Designing a minibinder against MhqR

The target was the bacterial HTH-type transcriptional regulator MhqR.

Target sequence: MGTHHQGTESERRALDAYIKLMRAAESVTLAVLPRLAEAGLTAGQFGVLEALMHLGPLPQHELASKLLRSSGNTSVVLANLERAGLVQRRRRHEDRRVQVVSLTPRGHQLIAEIFPRHAAVLARRMGVLNAAELEALGALCRKLGRGAESSRSSEEEAAARSGSQGAGAPRQPLTMVMSPRARGGYR

Starting binder: MKEVDIDDLTDDQLIAREEYEDAVNYFYDKGKMSEEEYKTFMSLIRSVNFKEFRKEFYKFLTQ

The two are predicted to dock like this:
């Protein structure tokens, strides 16, 4: 369903593209959720395990930021995963205020059992797009998520106090349960 | 290949190395890992090739 907005052609195109993007993302997300539930995992729990599998051990605050869980219950998710023996937390040796979250051996095994099936379901749903289309989609989504980082970002910062984002979007293989942004870091 | 001097590791690299060695030892001690695999994993960990380690360890776990 397109937009009924009567504004400029540019505004109409932007609204239409936004709506289609959100609908597509929701449709894809709904395809993968049942498989996570079968494994006894919430989307949040899977996101933590997947992030740790891909990125390795992470400080708890950095993990929370990457998952973009707005309710801020990353603490609860981590406590549950720790209780299940799937993650562990260790303090940095030289800064014991920082808790680094990592997978246990059982956590490694579990995510390795689940992730291939998750990836296969996702790939099948994304398979309505050919390889060139998938590449184009990724580039467009990366462009939307990162904003301008070049000298042109300096112009936007100078012109607007609203340009609050400082860092570019990270590169990470989140569960994509609509984790649209990271505060910076990985590419 | 080149083992990185432990004094050159950041705190986070040291934590990762310890976690990865623990995981590798766990599966090796249970008889689920060959001697060749063990040596390969330890080499990757100790040369701080963590990204490649995670890729290869994932393959091992999914076999």
């Amino acid at each position: 369903m397109g937009t009924h907005h009567q504004g400029t052609e540019s505004e109409r195109r932007a609204l239409d593209a936004y709506i289609k993007l959100m609908r597509a993302a929701e449709s894809v997300t709904l395809a993968v959720l049942p498989r996570l539930a079968e494994a006894g995992l919430t989307a949040g729990q899977f996101g933590v395990l997947e992030a740790l599998m891909h990125l390795g051990p992470l400080p708890q605050h950095e993990l929370a930021s990457k998952l973009l869980r707005s309710s801020g219950n990353t603490s609860v998710v981590l406590a549950n995963l720790e209780r299940a023996g799937l993650v562990q937390r260790r303090r940095r040796h030289e800064d014991r205020r920082v808790q680094v979250v990592s997978l246990t051996p059982r956590g490694h095994q579990l995510i390795a059992e689940i992730f291939p099936r998750h990836a296969a379901v996702l790939a099948r749903r994304m398979g309505v797009l050919n390889a060139a289309e998938l590449e184009a989609l990724g580039a467009l989504c990366r462009k939307l998520g990162r904003g301008a980082e070049s000298s042109r970002s300096s112009e936007e910062e100078a012109a607007a106090r609203s340009g609050s984002q400082g860092a570019g979007a990270p590169r990470q293989p989140l569960t994509m349960v609509m984790s649209p942004r990271a505060r910076g870091g990985y590419r | 290949m080149k083992e990185v001097d432990i004094d050159d590791l950041t705190d986070d690299q040291l934590i990762a190395r310890e976690e990865y060695e623990d995981a590798v030892n766990y599966f090796y001690d249970k008889g689920k890992m060959s001697e060749e695999e063990y040596k390969t994993f330890m080499s990757l960990i100790r040369s701080v090739n963590f990204k490649e380690f995670r890729k290869e360890f994932y393959k091992f776990l999914t076999q």

All structures and binding outcomes here were computed, and none was measured in an experiment.

Round 1 combined A23S and Y58F, and against the starting design the variant won on predicted affinity. In the binder's third helix, Phe58 kept the contacts tyrosine had made with the target's Met53, Ala112, Phe115 and Pro116, a nonpolar patch with little apparent use for a hydroxyl. In the first helix, Ser23 only grazed the target, much as alanine had. Neither change could be credited alone, and both were carried forward.

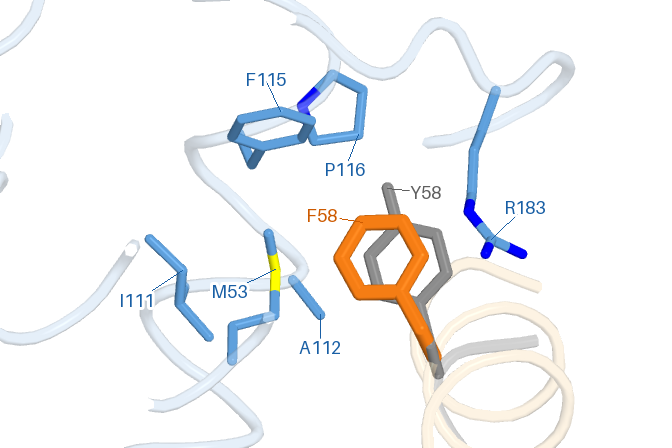
Y58F beside target Met53, Ala112, Phe115 and Pro116, with the old side chain gray, the new one orange and target residues blue. Each close-up shows one of several predicted models, with close polar atoms joined by dashes; the discussion ignores those that don't recur across predictions.

Round 2 incorporated E18R and Y26L, which sharply reduced predicted affinity. In the first helix, Glu18 had formed a salt bridge with target Arg90, and Tyr26 had rested on target Pro105. The variant could not be placed reliably, so its contacts were unknown. Charge repulsion and a smaller surface against the proline were both plausible causes. The incumbent stayed.

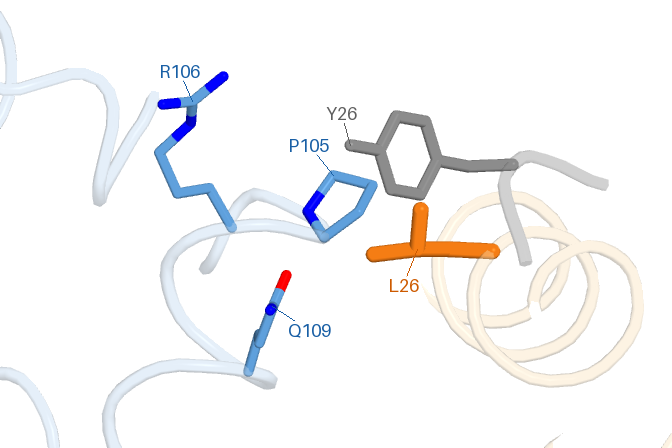
Y26L near target Pro105, Arg106 and Gln109.

Round 3 paired E19S with K32Q and gave a large gain in predicted affinity. Glu19 had lain against the target's Ser102 and Leu103 and hydrogen-bonded to its His108. The shorter Ser19 bonded to the Leu103 backbone, while binder Ser23 took up a bond to His108 and settled against Pro105. Phe58 lost contact with target Pro116. Loop position 32 made no lasting contact either way, so the likelier explanation was that a small, uncharged residue fitted better at 19. This variant became the incumbent.

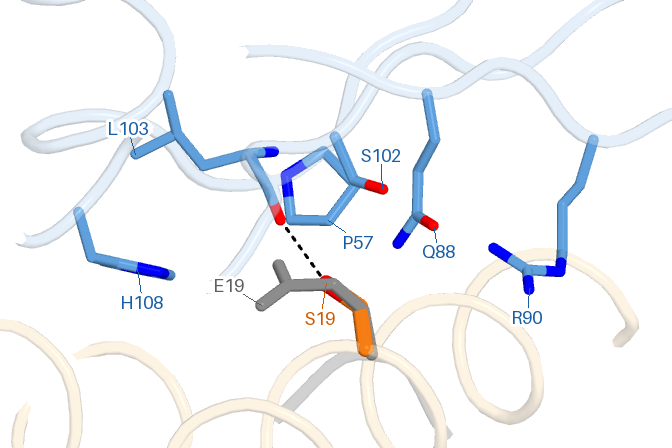
E19S among target Ser102, Leu103 and His108.

Round 4 tried I15W with K51V, and the variant lost heavily to the incumbent on predicted affinity. Ile15, in the first helix, had sat against the target's strand residues Arg90 and Val100. Tryptophan also reached Gln88, but the binder shifted: its Asp11 lost contact with target Arg92 and its bond to the Glu94 backbone, and Ser19 lost its bond to Leu103. Position 51 stayed clear of the target, which suggested that the indole was too bulky.

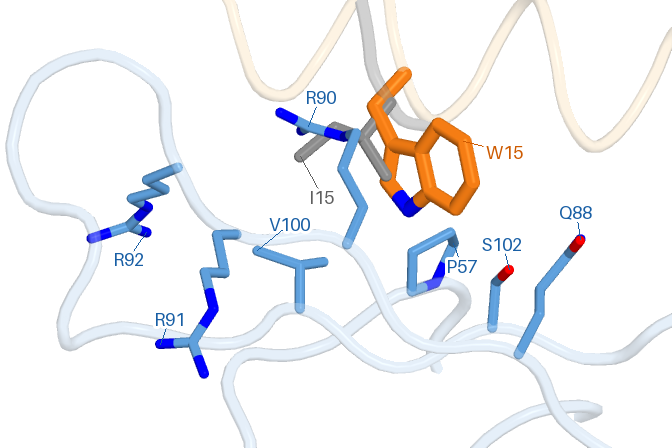
I15W near target Gln88, Arg90 and Val100.

Round 5 incorporated I15Y and S23N, which lowered predicted affinity. Tyr15 bonded to the backbone of target Arg91 and touched Arg92 and Val100, but no longer Arg90. Asn23 kept serine's contacts and bonded to the target's Leu103 backbone, while binder Ser19 lost its own bond there. The new hydrogen bonds did not pay off, perhaps because the larger side chains disturbed a close fit. Both changes were dropped.

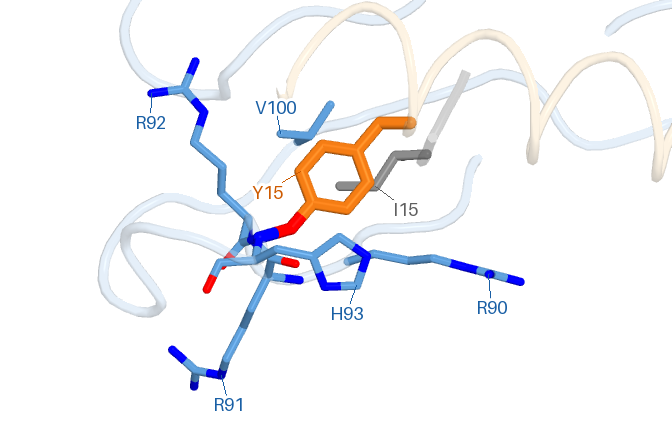
I15Y near target Arg90, Arg91, Arg92 and Val100.

Round 6 brought in D22Q and F57L, for a gain in predicted affinity. In the incumbent, Asp22 had only brushed target Pro105. The longer, neutral glutamine lay against that proline and hydrogen-bonded to target Gln88. In the third helix, Leu57 kept phenylalanine's contact with target His108. Binder Phe27 gained Pro105 and Phe58 regained Pro116, though Ser23 lost its bond to His108. The improvement belonged to the pair, and both changes were kept.

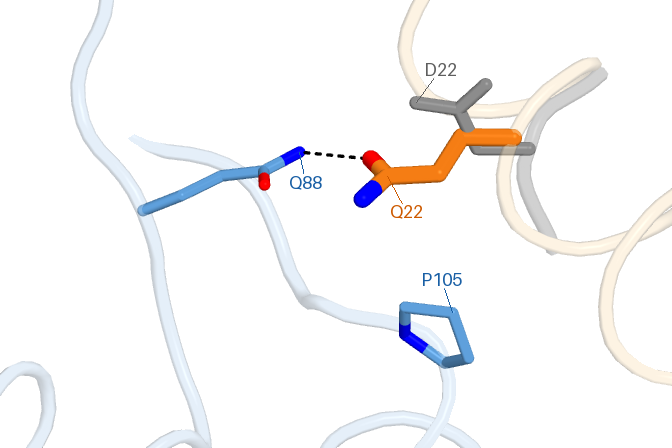
D22Q beside target Gln88 and Pro105.

Round 7 tested R54H with L57S, and the variant fell far behind the incumbent on predicted affinity. Binder Arg54 had stretched along the target's His54, Leu55 and Gly56, bonding to the backbone of the first. The shorter histidine touched only Leu55, and Ser57 no longer held target His108. Binder Phe58 also lost Ala112 and Pro116, and Phe27 lost Pro105. Shortening both side chains probably loosened the third helix's grip.

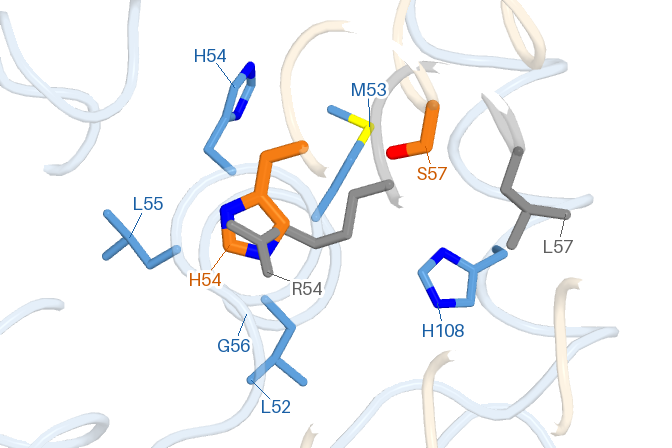
Binder changes R54H and L57S near target His54, Leu55, Gly56 and His108.

Round 8 incorporated Y20Q and L61H, and predicted affinity went down. Tyr20 had covered target Pro57, which glutamine failed to engage. Near the binder's C-terminus, His61 met the same target residues as leucine (His108, Gln109 and Ala112), but with a more polar side chain. Ser19 lost its bond to target Leu103, and Gln22 slipped off Pro105. Either change could have cost useful nonpolar contact, and neither was retained.

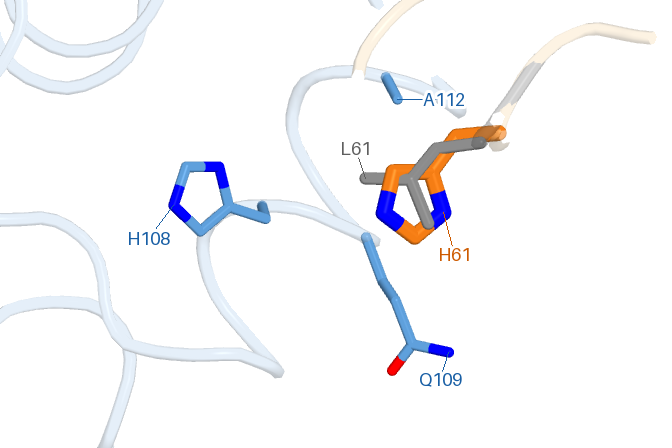
L61H beside target His108, Gln109 and Ala112, with the old binder laid onto the new pose.

Round 9 paired Y20F with Y26R and produced a large loss in predicted affinity. Phe20 still met target Pro57, Arg26 still met target Pro105, and binder Gln32 even gained a hydrogen bond to target Gln109. The contacts did not explain the loss. Both tyrosines stayed in the incumbent.

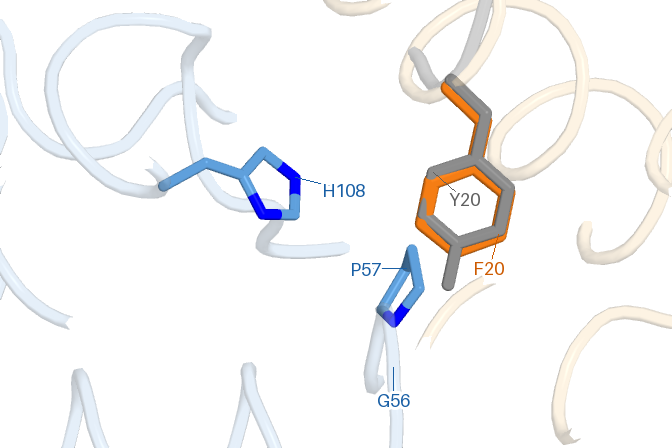
Y20F near target Gly56, Pro57 and His108.

Round 10 tried L57R and L61F, and the variant lost to the incumbent on predicted affinity by a wide margin. Arg57 stayed against target His108 and added a bond to the Met53 backbone, while Phe61 kept His108 and Ala112 but lost Gln109. The first helix gained some contacts, but its Ser23 and Phe27 left target Pro105, and Ser19 lost a bond to target Ser102 that the incumbent had. The larger residues may have crowded the area around His108.

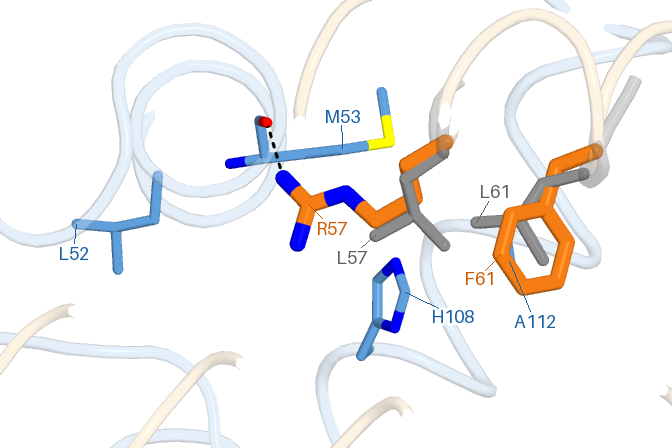
L57R and L61F near target Met53, His108 and Ala112.

Round 11 incorporated D12E and A16V, which greatly reduced predicted affinity. Both lay early in the first helix. Glu12 preserved the salt bridge with target Arg92 and Val16 still touched target Pro57, yet binder Ser19 lost its bond to the Leu103 backbone. The added bulk may have held the helix slightly away, though the contacts said little about so large a drop. The incumbent stood.

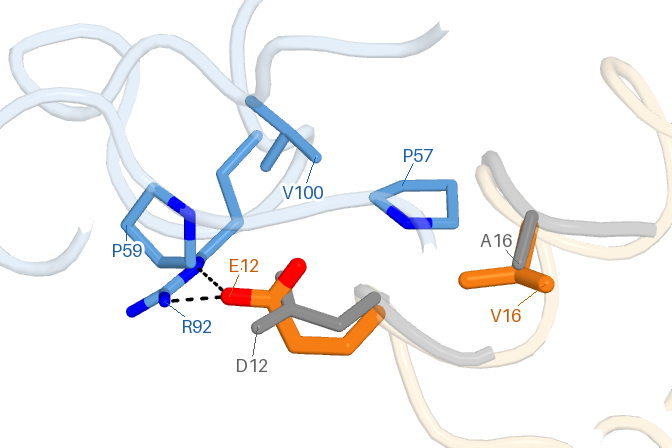
D12E and A16V near target Arg92 and Pro57.

Round 12 combined A16D and T62V, for a loss in predicted affinity. At the end of the third helix, Val62 added target Pro116 to threonine's contact with Ala112. Asp16 remained against target Pro57, placing a charge on a nonpolar ring. The binder moved, with Ile15 leaving target Arg90 and Ser19 losing its bonds to both Ser102 and Leu103. As in the previous round, position 16 seemed short of room, although its effect was not isolated.

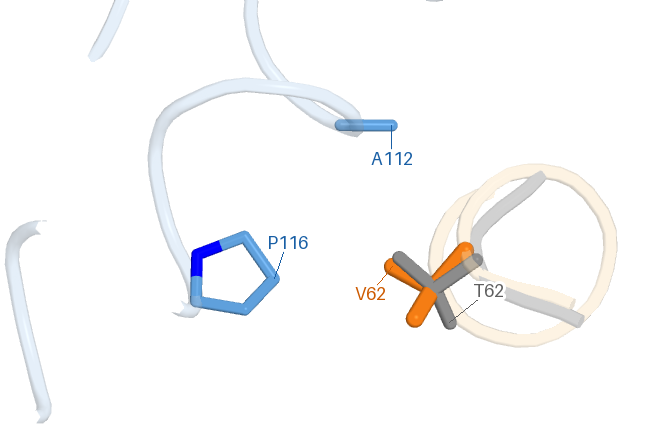
T62V beside target Ala112 and Pro116.

Round 13 tested R46K with K55I, and the variant roughly tied the incumbent on predicted affinity. Neither position 46 in the second helix nor 55 in the third made a persistent target contact before or after, which probably explained the tolerance. The changes were not carried forward.

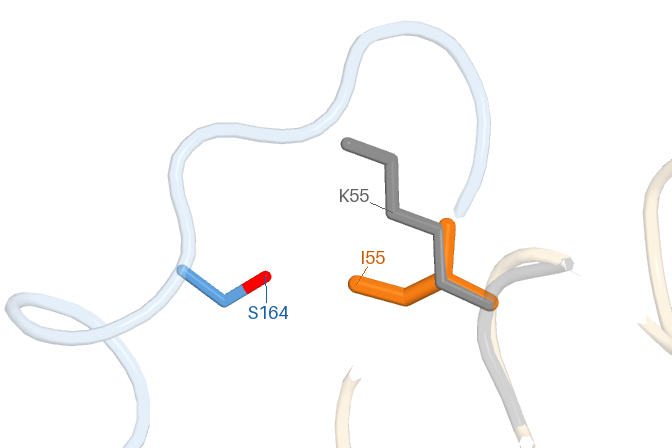
K55I with target Ser164, the old binder laid onto the new pose.

Round 14 incorporated S19A and Y38K, which left predicted affinity about the same. Alanine gave up serine's hydrogen bonds to target Ser102 and the Leu103 backbone, and only skimmed Gln88 and Ser102. Position 38, in the second helix, stayed off the interface. This suggested that being small and uncharged mattered more at 19 than hydrogen bonding, and that losing those bonds in earlier rounds had been more symptom than cause. The incumbent was retained.

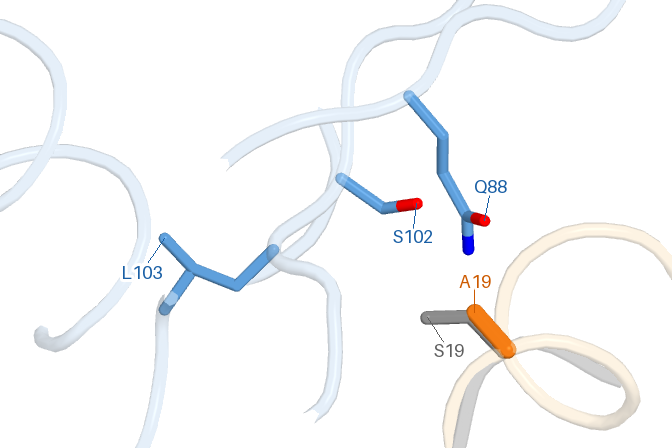
S19A near target Gln88, Ser102 and Leu103.

Round 15 paired Q22R with F27M and showed a steep loss in predicted affinity. Arg22 still touched target Pro105, but gave up the bond to Gln88 and brought a positive charge close to target Arg90. Met27 traded phenylalanine's contacts with Pro105 and Gln109 for His108, and binder Phe58 lost Pro116. Repulsion and the missing aromatic ring could each have contributed.

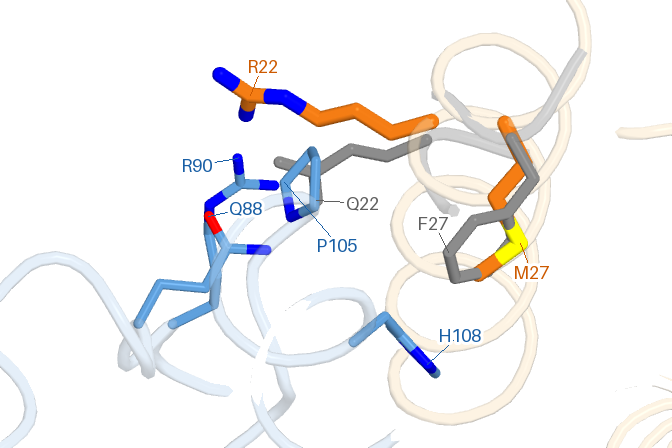
Q22R and F27M near target Gln88, Arg90, Pro105 and His108, with the old binder laid onto the new pose.

Round 16 tried F27S and F58S, and against the incumbent the variant lost badly on predicted affinity. Ser27 no longer engaged the target, and Ser58 kept only a glancing contact with target Met53, leaving Ala112, Phe115 and Pro116. Binder Ser23 regained its bond to target His108 but came off Pro105. Removing both rings most likely stripped away too much hydrophobic contact.

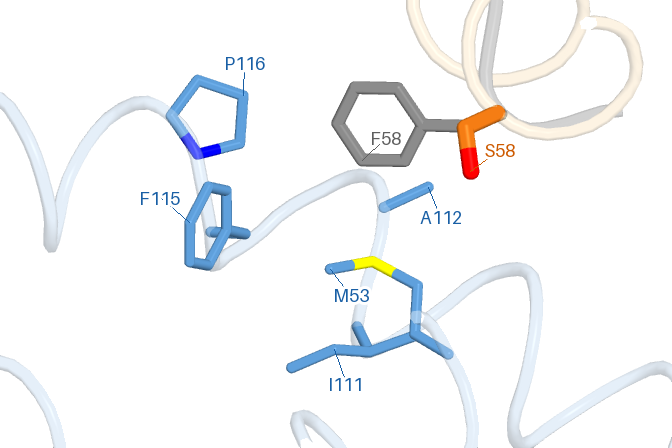
F58S near target Met53, Ala112, Phe115 and Pro116.

The best design overall came from round 6 and carried E19S, D22Q, A23S, K32Q, F57L and Y58F. It was predicted to bind far better than the start, with a confidently modelled interface.

Final binder: MKEVDIDDLTDDQLIARESYEQSVNYFYDKGQMSEEEYKTFMSLIRSVNFKEFRKELFKFLTQ

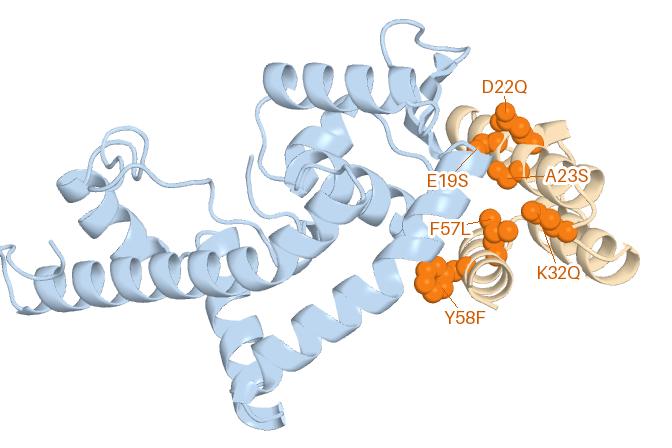
The final complex, with the target pale blue, the binder pale orange and side chains that differ from the start as orange spheres.

The predictions favored an interface carried by the binder's first and third helices, though paired changes left each position's share uncertain. In the first helix, Asp11 and Asp12 held the target's Arg92 to Glu94 loop, and Ile15 suited Val100 better than a large aromatic did. Small, uncharged residues were favored at 16, 19 and 23. Gln22 reached target Gln88, Tyr20 covered Pro57, and the rings of Tyr26 and Phe27 met Pro105.

In the third helix, the predictions favored a long Arg54 reaching the target backbone, leucines at 57 and 61 against His108, and Phe58 on the patch formed by Met53, Ala112, Phe115 and Pro116. They argued against positive charge at 18 or 22 near target Arg90, extra bulk at 15 or 16, and trading ring or leucine contacts for small or polar side chains. An added hydrogen bond was not by itself a sign of better predicted binding.